# A minibinder interface with a Nocardia NTF2 family protein

## The target and its site

The target is a nuclear transport factor 2 (NTF2) family protein from Nocardia, possibly a single domain of it. Its site is a largely helical, hydrophobic surface bordered by arginines and lysines.

Target sequence: MTDRPATTDATTTPAPGTATEFVGRFEAFWASPDPTALSGLLHPDAHLKQPLRPDMYSAAAYAEELGRLLRLCPDLAGHLLWWAEVHDGVVIEHTLSGTLAGKRFDLQVLDRITLRDGKVVERIAYFDPSPLVLTIATRPTVWLTYLRMKLGSRNSGHART

Starting minibinder, 63 residues: SLSEEKRALAERLAKQLPPTMAKLVRIVIEENPDLSEEEIRELWEEAKEVAKDPPATILRDFF

Structure prediction before any mutation:
Amino acid sequence: MTDRPATTDATTTPAPGTATEFVGRFEAFWASPDPTALSGLLHPDAHLKQPLRPDMYSAAAYAEELGRLLRLCPDLAGHLLWWAEVHDGVVIEHTLSGTLAGKRFDLQVLDRITLRDGKVVERIAYFDPSPLVLTIATRPTVWLTYLRMKLGSRNSGHART
Amino acid sequence: SLSEEKRALAERLAKQLPPTMAKLVRIVIEENPDLSEEEIRELWEEAKEVAKDPPATILRDFF
């Protein structure tokens, strides 16, 4: 007679491969974004769609973009509002907030995420960029911050592909 | 601080920008005295693009 596991099932840690487990990792990632941690959320060939930008087809491309965003807004962080499991994935609403050239912003984002093996294979983001457009158009301090960031990118090496 | 040659280049290029953007470029150049002439020209080209349409230029890299 083989011994069965003696462990008591704890309800505080979601099982691997569940939507709940993924959403926990998603929330933890966005609380303190780090481009080097994206491989824990995204398949290498993840397809990423968002307003105003060409689609991305790799976690590496997204990591580079997030790196640039963090140079522009070092305090960028997300706050989870709600989520629901859907067919093959999740829908998550969260806010992305930070400071752009001394002005706070809050961007309400809805993500439609398709999962495979607990990682993102496709994410479609929905948000209204209009408040940021107005801020950028009317604040020369944002333009200055951007120019500084572009020079800082050269200090990390040659131009990206 | 910048060499005389780099300062003269920076002033020639800044005069080709709208006044507000020219001020910003001067600030960035003074903050980075080790810039090469090529890097100063690259900064000028980026500033020219920002001045044309700041939201369109900056949002390409922001979102």

All structures and binding changes described here are computed, and none is measured. The binder's second and third helices lie against the target from P140 to L151, while its fourth helix and tail reach target I136, L69 and R53. Every edit is to the binder, and each mutant is compared with the parent sequence, the best design up to that point.

## The helical faces and the tail

The L35I+E46I+P54D mutant is predicted to bind far less well than the parent sequence. No reliable pose emerges. In the parent, binder L35 touches target L151, P54 rests on target W143, and E46 hydrogen-bonds to target Y146. Removing that polar partner or placing a charge against tryptophan could each be costly, but the effects cannot be separated.

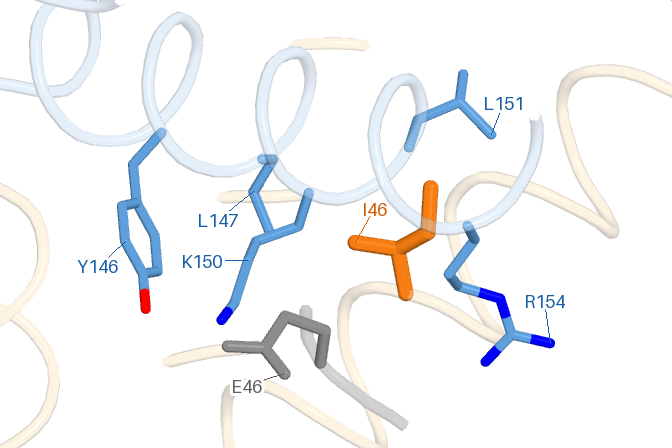
E46I near target Y146, L147 and K150, with the old side chain in gray, the new one in orange and target residues in blue. The close-ups each come from a single predicted structure, whose polar contacts are dashed; the text follows the consensus of the predictions, so the two can differ.

With P55W+I58W+F62T, predicted binding weakens sharply. The model again cannot place the binder with confidence. Binder P55 and I58 originally sit against target I136 and its neighbors, where two tryptophans may be too bulky, and threonine could not cover target L69, L72 and C73 as F62 does.

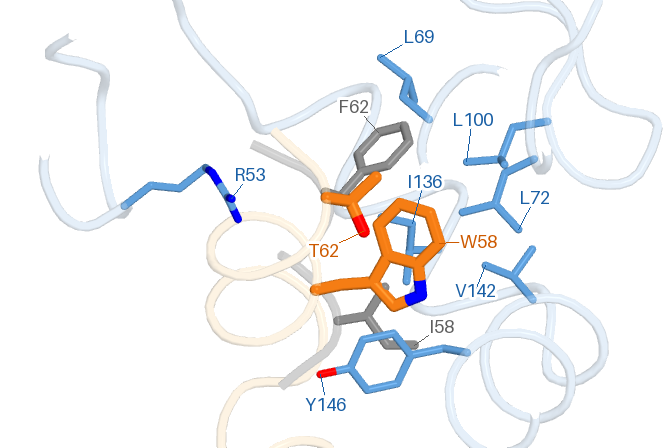
I58W and F62T with target L69, L72, I136 and Y146.

The L24Y mutant is likely to bind about as well as the parent sequence. Tyrosine keeps the leucine's contacts with target P140 and L144 but loses W143. The position seems to accommodate a ring without profiting from it, and leucine stays.

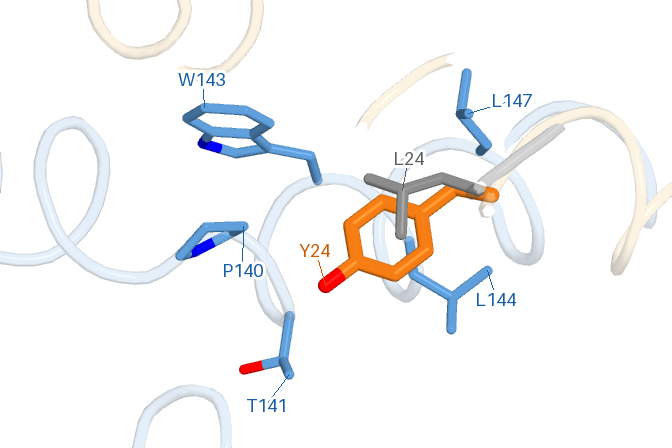
L24Y beside target P140, W143 and L144.

Carrying D61F, the modelled complex appears more stable than that of the parent. The aspartate's hydrogen bond to target Y146 and salt bridge to K150 give way to a ring lying against target E65, R68 and Y146. The added nonpolar surface presumably outweighs those bonds and the contacts that binder F62 and F63 lose nearby. D61F is carried forward.

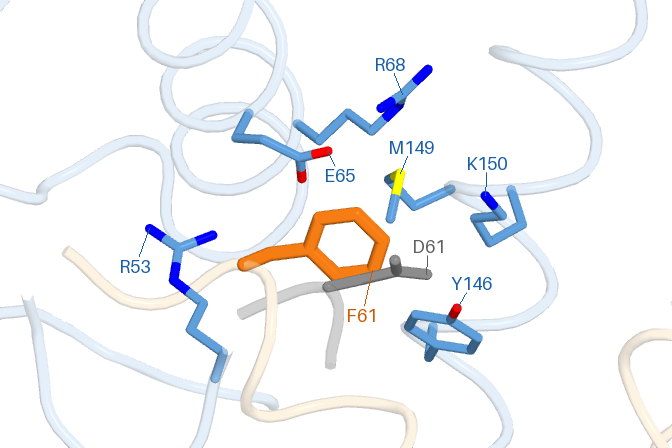
D61F among target E65, R68, Y146 and K150.

Consider L24Y+I58L+F63L, which greatly worsens predicted binding. Binder Y24 retains the leucine's partners, while L58 loses target W143 and picks up V142. Residue 63 moves from target F127 to L96, and its backbone hydrogen bond switches from target Y62 to Q50. Since L24Y was tolerated alone, suspicion falls on the other two edits.

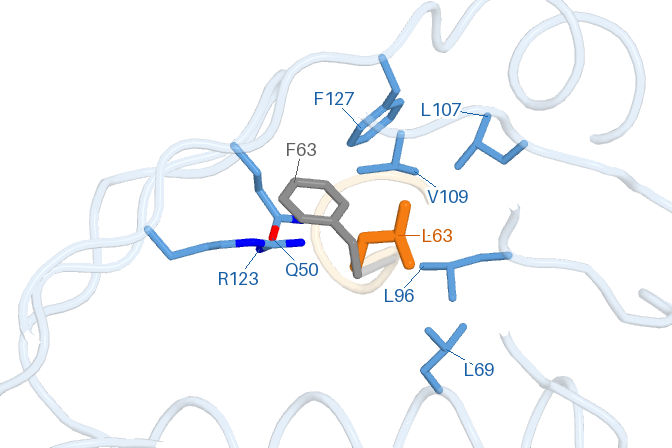
F63L with target Q50, L96 and F127.

In the model, binding of the V50L+D53N+F61D mutant falls short of the parent's. Binder L50 adds target L147 to the valine's contacts, and residue 53 has no persistent partner before or after. The restored D61 hydrogen-bonds to target Y146 but lies near the like charge of E65. Repulsion there may contribute, as may binder E46 losing its bond to Y146.

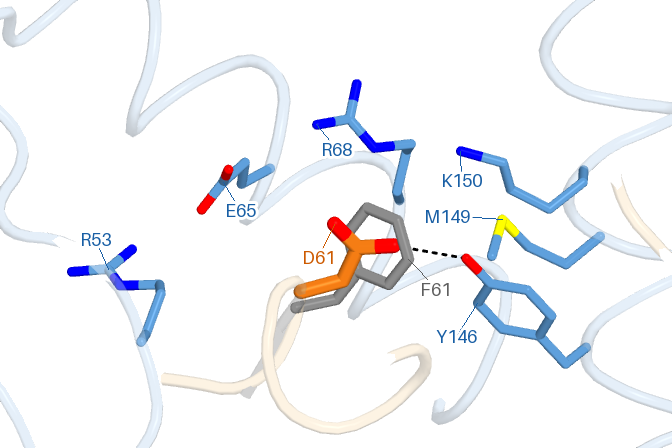
F61D near target E65, R68 and Y146.

## The rim and the hydrophobic patch

With N32F+S36T+P55W, computed binding drops steeply. Binder F32 keeps target L151 and adds G152, residue 36 stays clear of the target, and W55 meets the same V133, I136 and A137 as proline did. Elsewhere, contacts form around target L151, but binder L59 leaves L132 and V133. The tryptophan may be prying the fourth helix away, although it is not tested alone.

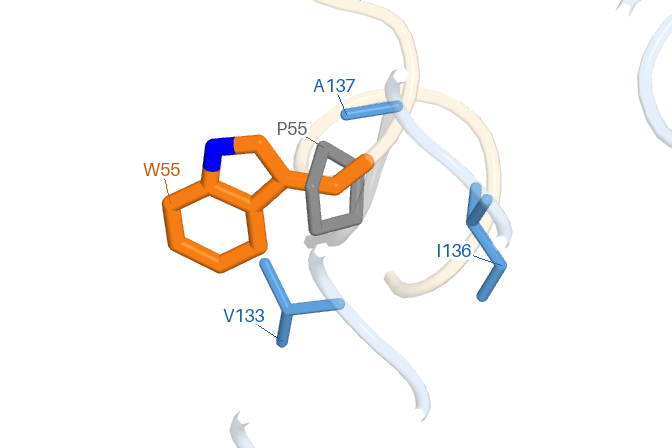
P55W against target V133, I136 and A137.

The E42K mutant is expected to bind about as avidly as the parent sequence. The glutamate only grazes target R154, and the lysine lies against it. Indifference to a charge reversal suggests that this rim position contributes little, and the edit is not kept.

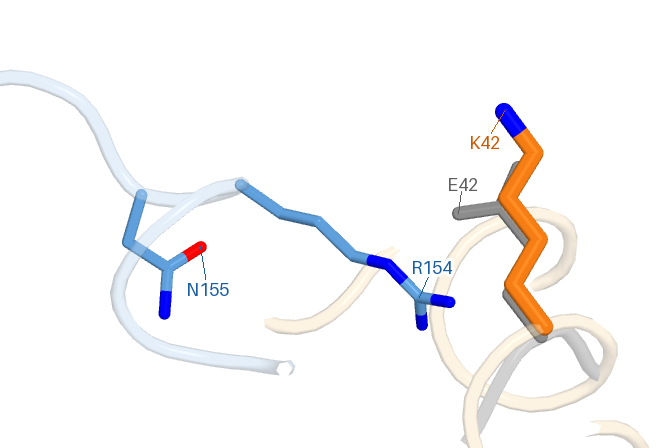
E42K beside target R154 and N155.

Carrying L59I, the complex is predicted to be about as stable as before. Isoleucine keeps target L132 and I136 and trades V133 for L52. One hydrophobic contact replaces another, an apparently even exchange, so the parent is unchanged.

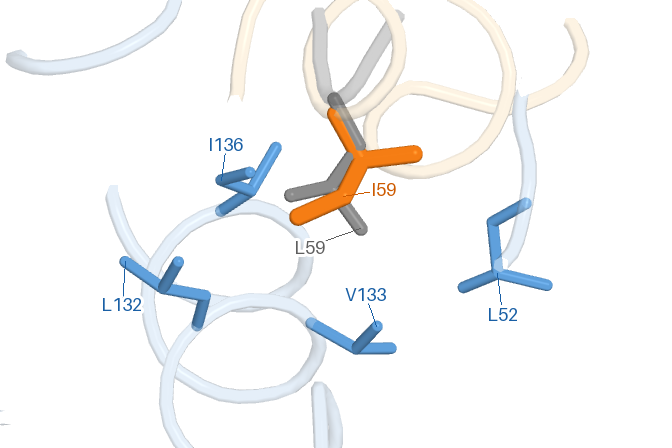
L59I among target L52, L132, V133 and I136.

Consider V25D+I27W+F62M, which markedly worsens predicted binding. There is no trustworthy pose to inspect. In the parent, binder V25 brushes target L147, I27 rests on L144, and F62 lies among target L69, C73, F105 and L132. A charge in greasy surroundings, an oversized ring and a more flexible residue 62 are all possible causes.

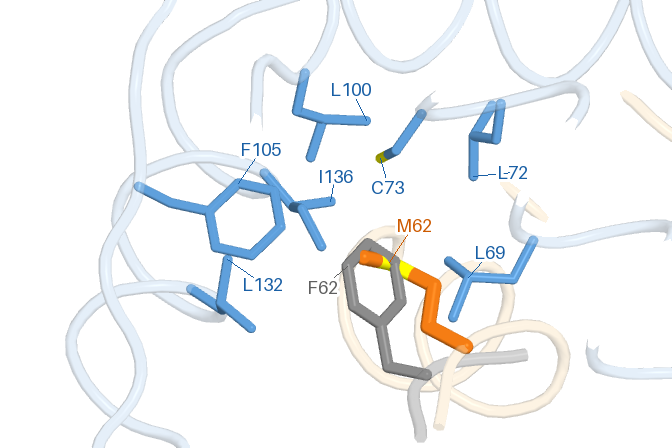
F62M with target L69, C73, F105 and L132.

The F61I mutant's predicted binding surpasses that of the parent sequence. Isoleucine leaves target E65 and Y146, keeps R68 and reaches L69 and L72, while binder F62 regains L72. A compact aliphatic side chain plausibly fits these leucines better than a flat ring. F61I enters the parent sequence.

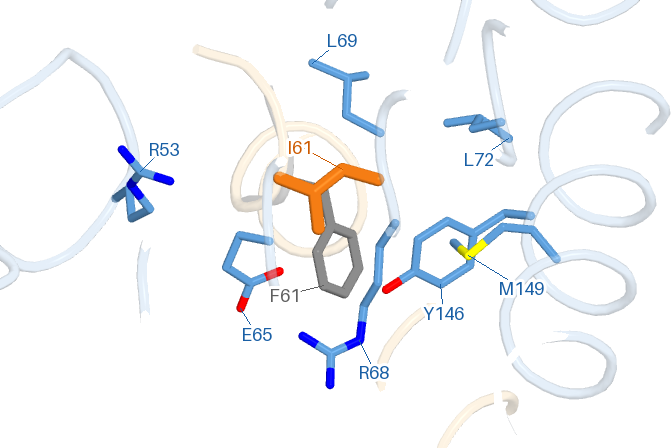
F61I among target R68, L69, L72 and Y146.

## The contacts from target R68 to R154

With M21V+L24F+E46M, modelled binding deteriorates severely. The binder has no well-defined position. Its M21 and L24 both lie on target W143 in the parent, so shortening one and enlarging the other may spoil their joint fit. Methionine also cannot reproduce the hydrogen bond from binder E46 to target Y146.

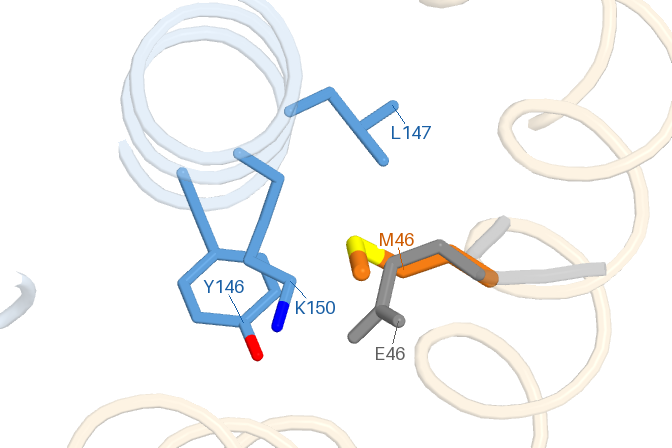
E46M, laid onto the earlier design's pose, with target Y146, L147 and K150.

The E42D mutant should bind, by prediction, much as the parent does. In this parent, binder E42 forms a salt bridge with target R154, and the shorter aspartate makes no lasting contact. The bridge thus seems dispensable, as exposed ion pairs often are. Glutamate is retained.

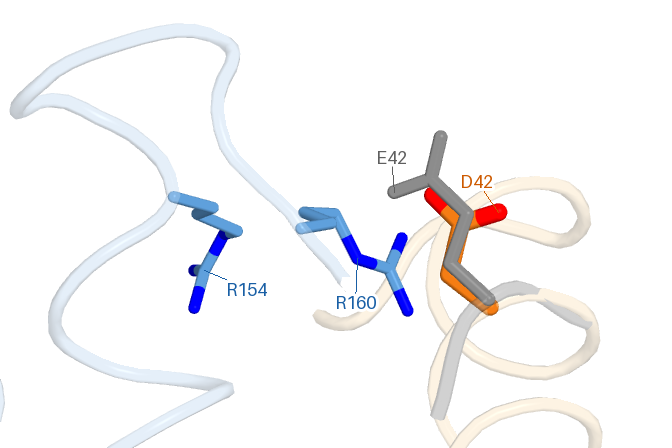
E42D near target R154 and R160.

Carrying L24P+E31L+P54D, the computed complex appears far less stable than the parent's. No dependable pose is found. Proline at 24 could kink the binder helix that meets target P140, W143 and L144, leucine cannot keep the salt bridge from binder E31 to target R148, and aspartate is a poor match for W143. Their individual shares are unknown.

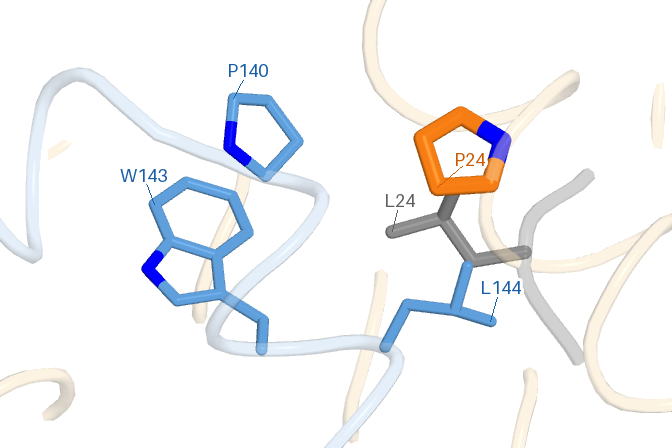
L24P with target P140, W143 and L144.

Consider I58L, which by itself greatly worsens predicted binding. Leucine keeps target I136 and Y146 but loses W143, as it did in the earlier triple mutant. Binder I61 also loses target L72, and F62 loses C73 and F105. The two side chains are isomers, so the position of the branch probably matters, seating the helix and the residues that follow.

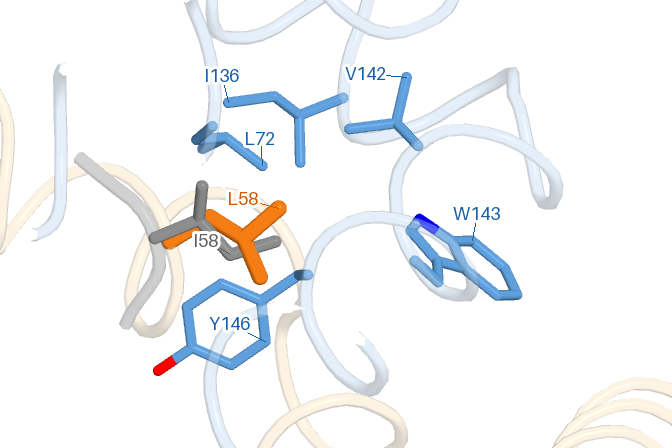
I58L among target I136, W143 and Y146.

The L59I+I61D+F62A mutant is predicted to outperform the parent sequence. Binder I59 adds target L52 while keeping L132, V133 and I136. D61 leaves target L69 and L72, forming salt bridges with R68 and K150, a backbone hydrogen bond to R68 and a hydrogen bond to Y146. A62 gives up the phenylalanine's broad hydrophobic contacts and touches only target R68, while binder F63 gains L132 and a backbone bond to Q50.

Aspartate at 61 was less favored beside F62, so the smaller alanine may let the tail settle where that charge is better paired. No mutant isolates this effect, and all three edits are carried forward together.

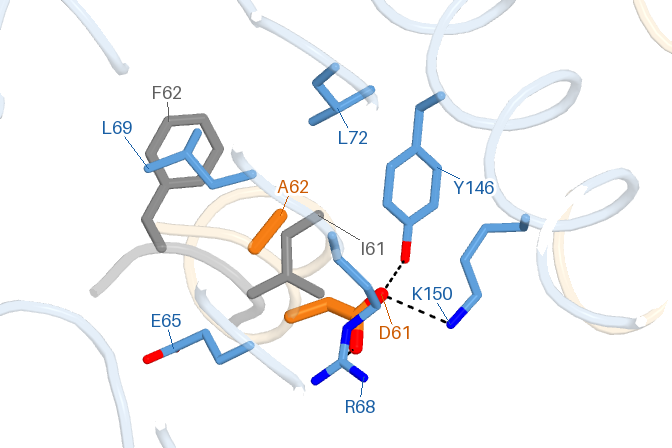
F62A and I61D, with the old binder laid onto the new pose, near target R68, L69, Y146 and K150.

With E46Y, predicted binding weakens drastically. The model yields no convincing pose, even though binder E46 only skims target Y146, L147 and K150 in this parent. Those contacts do not explain the loss. Every replacement tried here removes a negative charge near K150 and fares badly, but only this one is tested alone.

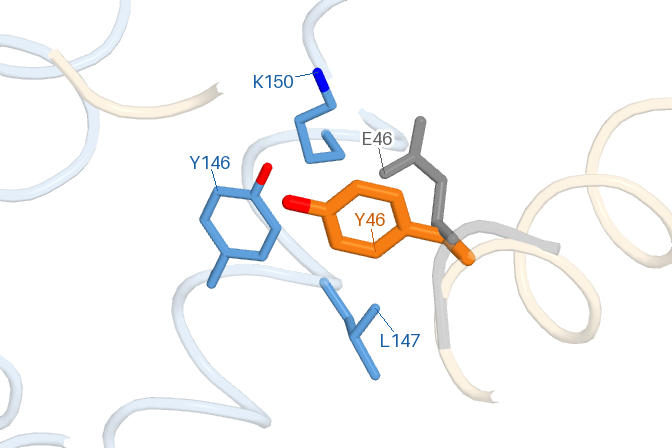
E46Y, laid onto the earlier design's pose, with target Y146, L147 and K150.

## The whole complex

The best design overall is the L59I+I61D+F62A mutant, which has a confidently modelled interface and is predicted to bind far better than the starting design. Because position 61 has returned to aspartate, it differs from the start only by L59I+F62A.

Final sequence: SLSEEKRALAERLAKQLPPTMAKLVRIVIEENPDLSEEEIRELWEEAKEVAKDPPATIIRDAF

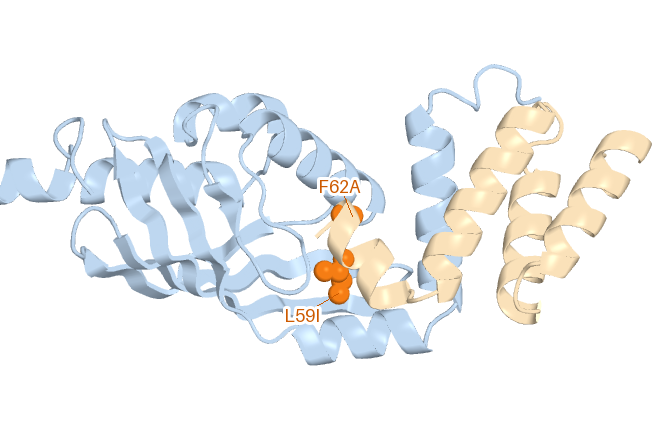
The final complex, with the target in pale blue, the binder in pale orange and the side chains that differ from the start as orange spheres.

## What the target asks of a binder

The predictions favor close nonpolar packing around target I136, W143, L144 and L147. Binder T20, M21, L24, I27, L43, A47, V50, P54, P55 and I58 supply it, though most are not tested singly. Position 58 has the clearest preference, for isoleucine over even leucine. Position 24 accepts leucine or tyrosine, and 59 leucine or isoleucine.

In the tail, the favored side chains depend on their neighbors. Beside F62, position 61 does best with isoleucine, then phenylalanine, then aspartate. The best predicted arrangement instead combines I59 and a small A62 with D61, which pairs with target R68 and K150, and leaves F63 to cover target L69 and L132. At the rim, binder E31 pairs with target R148, position 42 tolerates either charge, and E46 is best preserved despite its faint contacts.

The predictions argue against leucine at 58 and tyrosine at 46. Less firmly, since these appear only in combinations, they disfavor other nonpolar replacements of E46, tryptophan at 27, 55 or 58, aspartate at 25 or 54, and proline at 24.